Biochemist: The target is UPF0738 protein Aflv_2116 from Anoxybacillus flavithermus: MKCGKIKADIMDDGGTNMKIYVHTAEKKENGWYFLCEASLQGLQAKRHMLVDSDACAFAYILEAADAFVYVIMPKEVWGAIKEALRTNEPVFLVGNDATIELEGIHEEVAYLIENIAGNANYGEEMEQAVTAFFE

The starting nanobody, numbered sequentially along its chain, is: DVQLVESGGGLVQPGGSLRLSCAASGFISSYDSLGWFRQAPGKEREFIGAIIRILGKIYYADSEQGRFTISRDNSKNTLYLQMNSLRPEDTAVYYCAKGIPGSLNVAKPSGIDYWGQGTLVTVSS

A model of the two together, with the target as the first chain:
């Protein structure tokens, strides 16, 4: 199975959940800044992450009213994630109109990496990518 | 070590109702999902719906039309499937399933790491 070629959004309930894609990660003196092109008004960090194995991505959970918003962190930003883990520096999501600290990301992503590494149940490509990249 | 035990299957007439239960035991974390699948004769396992504990929202397959309701008790050890207005095409083995921890891809059999043994539901005159 090929990461990123098949987008199976099976937890999409038909309209109210949305995805925000991080397209760039920038290092600054006080941490990492993950950039997206979305409004962040009214969103709160939920301190939890999940995995979209089909897209080879981690997803950080934000909440608005009674809906979830998934911050998708594809392989293109995994280098920044790896460095943030190594240095324990904060990670911020920067949108069009606000910045949100992604609280809990270090613990959450480390937990997911540990579960995925060496575990083909997450899909062979996802497991191999995580193992090769995060080691 | 996780065990999932379904119960409540049986023979029911068209238009009838049935409630299935799934007793889950072993280690169940907040990152786990629990859900229901079914498999009709000669077909692939079909997703009905699931909950990921950390999200707290129940997700149903796009094909579900409101006849089936998933719920859980306050202890969070038991998952239910309430099936109403049953039709002969609902005849299937119904499986409780636990998804791989932390995965969003729990509506596919490949995203499931533990299955129950299944309970047969037959809808027939």
């Amino acid at each position: 199975m090929k990461c990123g070629k098949i987008k199976a959004d099976i937890m999409d309930d038909g309209g109210t959940n949305m995805k925000i894609y991080v397209h760039t990660a920038e290092k600054k003196e006080n941490g990492w800044y993950f950039l997206c092109e979305a409004s962040l008004q009214g969103l709160q960090a939920k301190r939890h992450m999940l995995v979209d194995s089909d897209a080879c991505a981690f997803a950080y959970i934000l909440e608005a009213a009674d809906a979830f918003v998934y911050v998708i962190m594809p392989k293109e930003v995994w280098g920044a994630i790896k460095e943030a883990l190594r240095t324990n520096e904060p990670v911020f999501l920067v949108g069009n109109d606000a910045t949100i600290e992604l609280e809990g990301i270090h613990e959450e992503v480390a937990y997911l990496i540990e579960n995925i590494a060496g575990n083909a149940n997450y899909g062979e490509e996802m497991e191999q990518a995580v193992t090769a990249f995060f080691e | 070590d996780v065990q999932l035990v379904e119960s409540g299957g049986g023979l029911v007439q068209p238009g009838g109702s049935l409630r299935l239960s799934c007793a889950a035991s072993g280690f169940i974390s907040s990152y786990d999902s629990l859900g229901w699948f079914r498999q009709a004769p000669g077909k692939e396992r079909e997703f009905i719906g699931a909950i990921i504990r950390i999200l707290g929202k129940i997700y149903y397959a796009d094909s579900e039309q409101g006849r089936f309701t998933i719920s859980r008790d306050n202890s969070k050890n038991t998952l239910y499937l309430q099936m109403n207005s049953l039709r002969p095409e609902d005849t299937a083995v119904y499986y409780c399933a636990k998804g791989i921890p932390g995965s969003l891809n729990v509506a596919k059999p490949s995203g499931i790491d533990y299955w129950g043994q299944g309970t047969l539901v037959t809808v027939s005159s």

Structural biologist: Every structure and outcome here reflects a computed prediction, not a laboratory measurement.

Biochemist: What does I54G+Y59A do in the binder's CDR2?

Structural biologist: It scores level with the starting design, which remains the template. Glycine gives up I54's contact with target H48. Alanine touches target D12, whereas Y59 lies against target M11 and hydrogen-bonds to Y70. New contacts, including binder Y31 with target H48, may offset the losses.

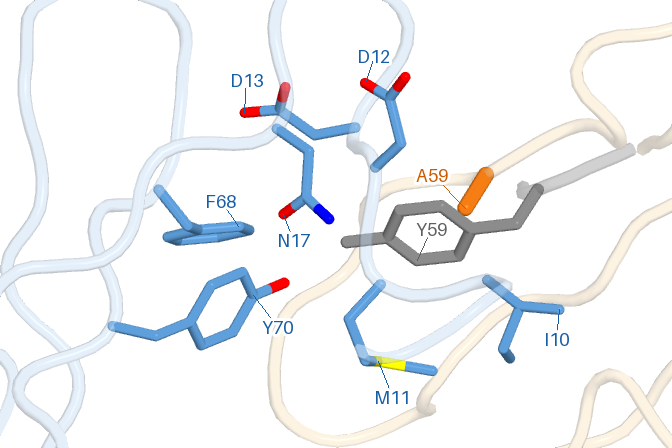
Y59A is shown with the old side chain gray, the new one orange, and target residues including M11, D12 and Y70 blue. Throughout, dashed lines are the polar contacts of just the one model drawn; the text counts only contacts that most of the models share.

Biochemist: How about L104I, in CDR3?

Structural biologist: The mutation is predicted to be tolerated, without gain, so leucine stays. Isoleucine trades packing against target M11 and V51 for D52 and Y70. Both side chains touch target L50, and the backbone hydrogen bond to V51 survives, which may be why little changes.

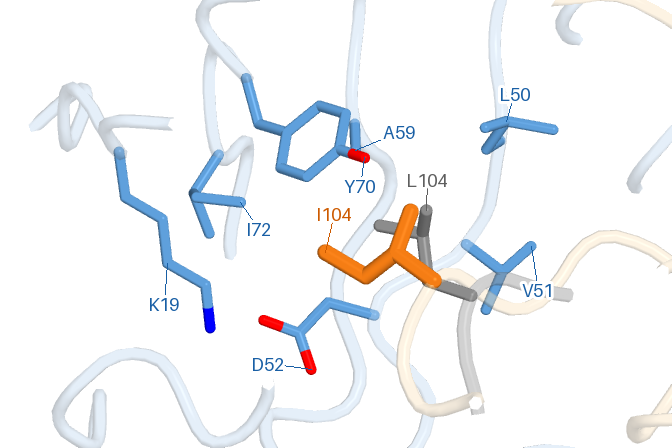
L104I is shown among target L50, V51, D52 and Y70.

Biochemist: And K108S+G111N, in the same loop?

Structural biologist: This design is predicted to bind better and becomes the template. Serine only grazes target D54, with which K108 forms a salt bridge, so that bridge appears dispensable. Binder N111 brushes target S53 and N121, where glycine has no lasting contact. Such light touches don't explain the gain, and neither mutation can be credited alone.

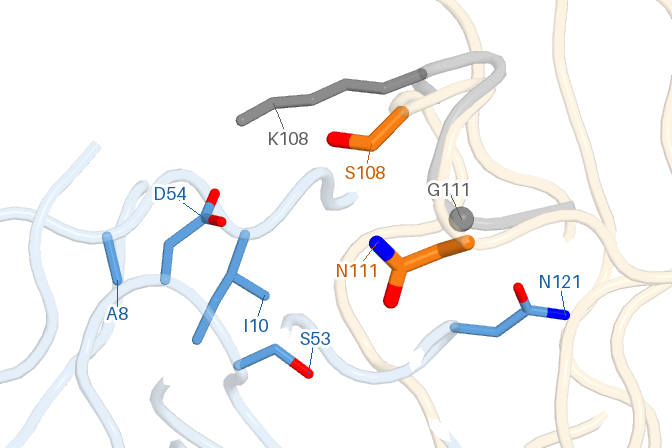
K108S+G111N is shown with target S53, D54 and N121.

Biochemist: What happens with I100P?

Structural biologist: It scores slightly above the template and is carried forward. Proline rests against target N121 and Y122, just as isoleucine does, and binder S103 now also meets Y122. Proline restricts the backbone, so it may steady this part of CDR3.

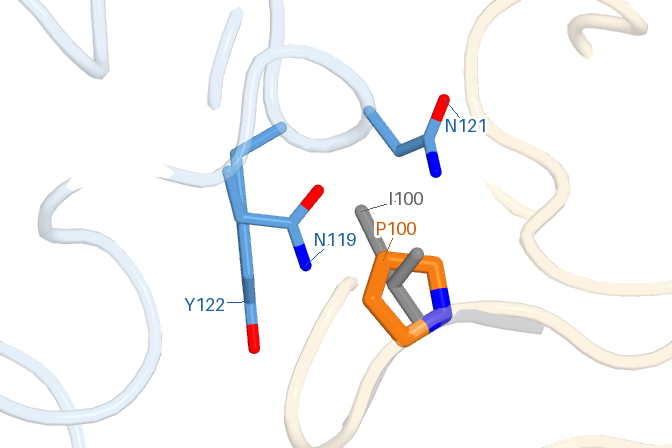
I100P is shown beside target N119, N121 and Y122.

Biochemist: Does S110Y change anything?

Structural biologist: It is computed to be neutral and isn't kept. Serine and tyrosine both merely skim target N121, suggesting that this CDR3 position offers a large ring little to lean on.

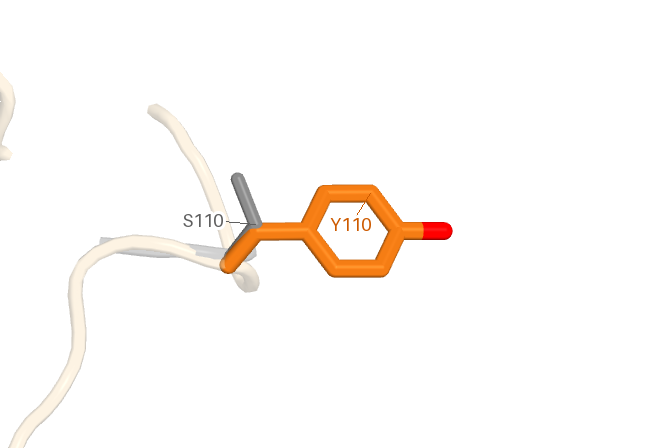
S110Y is shown with no target residue near enough to be drawn.

Biochemist: What about P100S?

Structural biologist: That is predicted to be severely damaging, so proline stays. Serine keeps the contact with target Y122 but loses N121, and binder Y31 and L55 lose packing against target E108 and I61, respectively. In this template, a small polar residue may leave the loop poorly supported against N121.

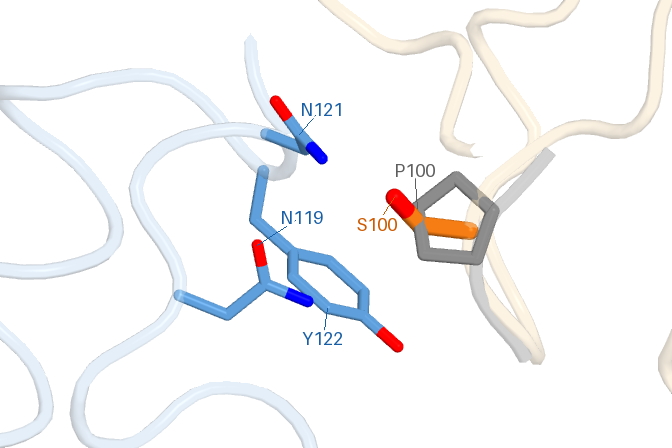
P100S is shown next to target N119, N121 and Y122.

Biochemist: How does Y31H+L104W fare?

Structural biologist: It scores about the same as the template and is set aside. In CDR1, histidine preserves tyrosine's hydrogen bond to target E108 and its packing with target Y111. Tryptophan retains the backbone bond to target V51, spreads onto M11, K19 and I72, and hydrogen-bonds to D9 and D52. The broader footprint brings no net benefit, though the two mutations could be masking each other.

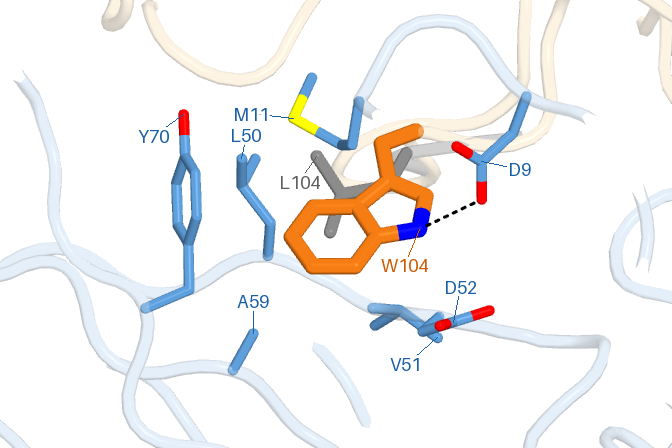
L104W is shown among target D9, M11, L50, V51, D52 and Y70.

Biochemist: And K57R+L104I?

Structural biologist: The pair is disfavored by the calculation and dropped. In CDR2, arginine keeps lysine's salt bridge to target D13 and its contact with F68, adding hydrogen bonds to T16 and the D66 backbone. Isoleucine stops packing against target I10 and V51 and picks up D52, while binder N105 loses a hydrogen bond to target S53. L104I alone is neutral, but on the starting design, so arginine can't be singled out.

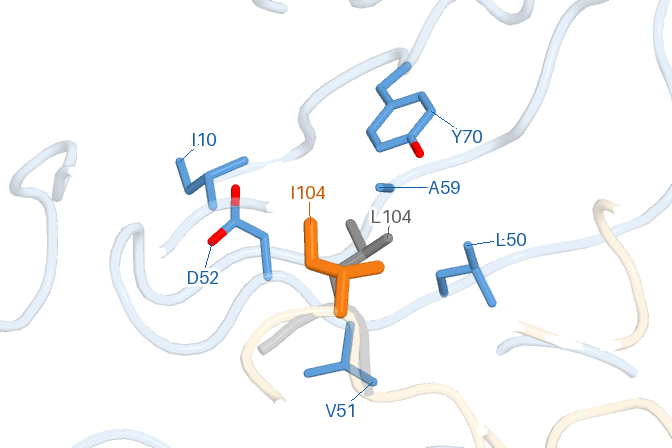
L104I is shown with target I10, L50, V51, D52 and Y70.

Biochemist: What comes of Y59F+N105Q?

Structural biologist: It is predicted to be tolerated, no more, and the template stands. Phenylalanine lets go of tyrosine's contacts with target M11 and D13, only brushing N17 and Y70. In CDR3, glutamine keeps the bond to the target's S53 backbone but swaps asparagine's bonds to the S53 and D54 side chains for one to D52. That polar patch seems to accept either amide.

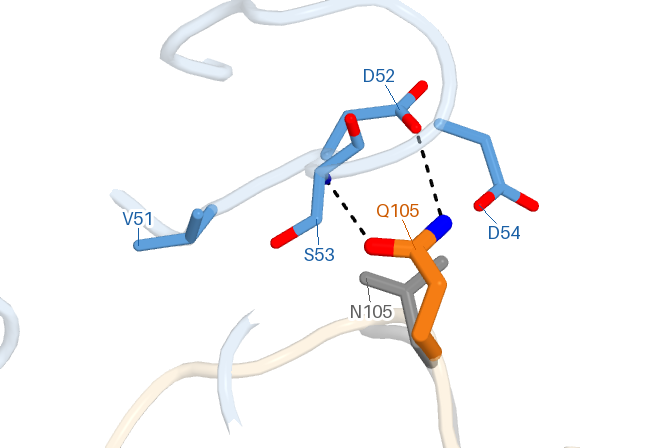
N105Q is shown alongside target D52, S53 and D54.

Biochemist: What is the effect of R53L+I112M?

Structural biologist: It is computed to be slightly favorable and becomes the template. Neither residue at CDR2 position 53 holds a contact with the target. In CDR3, I112 hardly reaches target N121, whereas M112 hydrogen-bonds to it through the backbone. Binder N111 and D113 also settle against N121, although D113 loses its hydrogen bond there. A closer fit around N121 is a plausible reason, but the mutations aren't tested separately.

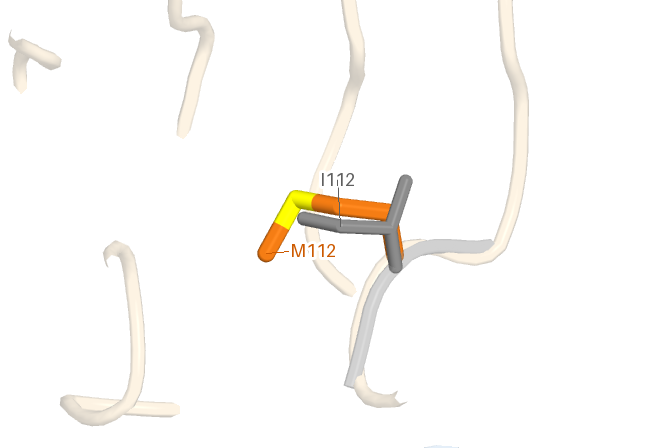
I112M is shown without target residues, as none is close enough to be drawn.

Biochemist: Where does I54A+P100S land?

Structural biologist: It scores on a par with the template and isn't adopted. Alanine still touches target H48, as isoleucine does, and serine again keeps target Y122 while losing N121. That loss therefore can't fully explain serine's earlier large penalty. Perhaps the template's added contacts with N121 cushion it, or I54A compensates.

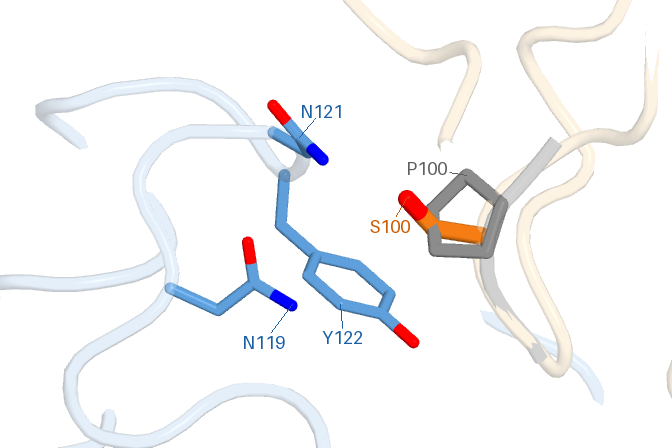
P100S is shown near target N119, N121 and Y122.

Biochemist: And K57R+P100V?

Structural biologist: This design is predicted to bind about as well as the template, which is retained. Arginine forms salt bridges with target D12 and D13, where the template's lysine simply lies against D13 and F68. Valine covers target N121 and Y122 as proline does. The extra charge pairing yields no net advantage in this combination.

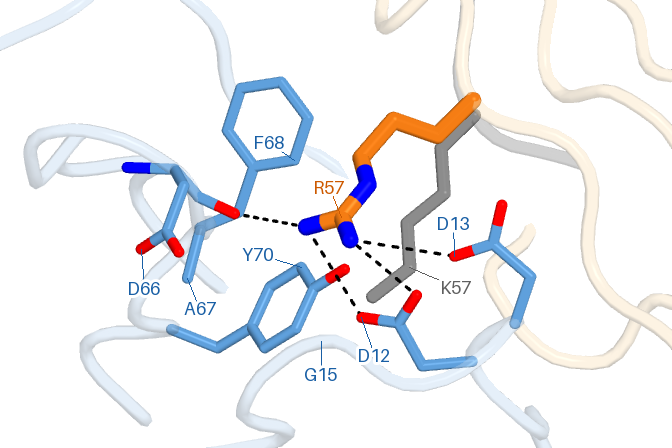
K57R is shown with target D12, D13, D66 and F68.

Biochemist: What does G102N do in CDR3?

Structural biologist: It is predicted to bind worse, so glycine stays. Asparagine keeps glycine's backbone bond to target V51, adds a bond to the M49 backbone and touches L50 and L112. However, the binder shifts on the target, and its Y31 loses hydrogen bonds to target H48 and E108. Making room for this side chain probably disturbs the fit elsewhere.

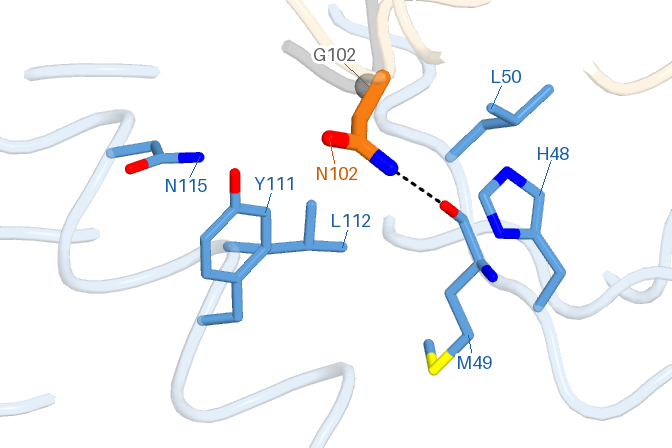
G102N is shown amid target H48, M49, L50 and L112.

Biochemist: How about L104Y?

Structural biologist: It scores below the template and is discarded. Tyrosine keeps the backbone bond to target V51 but loses leucine's packing there, instead reaching M11 and Y70 and hydrogen-bonding to the M11 backbone. Meanwhile, binder L55 loses target L50 and I61, and binder Y31 loses its bond to target H48. Bulk alone is an unlikely cause, since tryptophan is tolerated alongside Y31H; this particular ring may unsettle the neighboring packing.

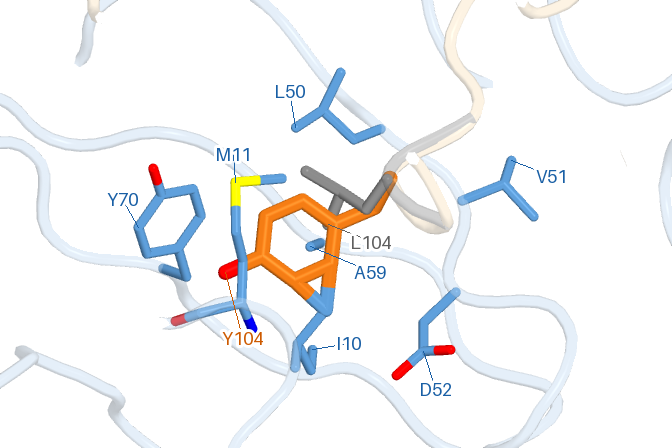
L104Y is shown among target I10, M11, L50, V51 and Y70.

Biochemist: Which design is best overall?

Structural biologist: The one carrying R53L+I100P+K108S+G111N+I112M. It is predicted to bind far better than the start, with a confidently modelled interface. Its sequence is: DVQLVESGGGLVQPGGSLRLSCAASGFISSYDSLGWFRQAPGKEREFIGAIILILGKIYYADSEQGRFTISRDNSKNTLYLQMNSLRPEDTAVYYCAKGPPGSLNVASPSNMDYWGQGTLVTVSS

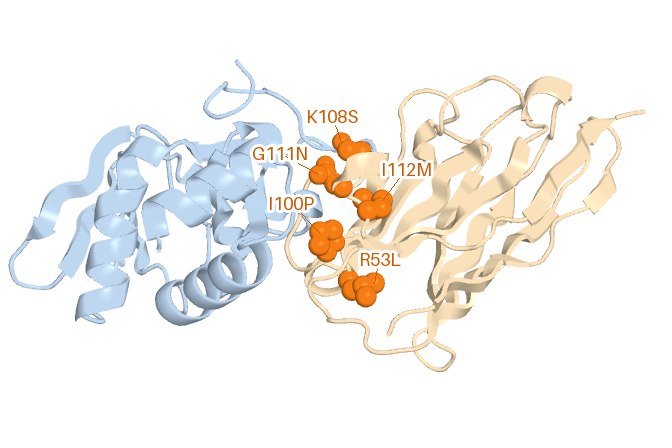
The whole final complex is shown with the target pale blue, the binder pale orange and the side chains that differ from the start as orange spheres.

Biochemist: So what does this target want from a binder?

Structural biologist: The predictions favor a CDR3 that pairs its backbone with the target strand at V51, using glycine at 102 and a hydrophobic residue such as leucine at 104. An amide at binder position 105 suits the polar stretch from target D52 to D54. Binder P100, P101 and S103 meet target Y122, while P100, N111, M112 and D113 gather around target N121. At 100, proline has a slight edge over isoleucine, and valine looks acceptable.

Outside CDR3, the favored design sets a hydrogen-bonding ring at 31 against target E108 and Y111, and nonpolar I52 and L55 against the patch formed by target L50, I61 and F68. Binder positions 54, 59 and 110 appear more forgiving.

The calculations argue against asparagine at 102, tyrosine at 104 and the K57R+L104I pair, and serine at 100 is risky, depending on the surrounding sequence. They favor preserving the fit along the target strand over adding contacts that disturb it.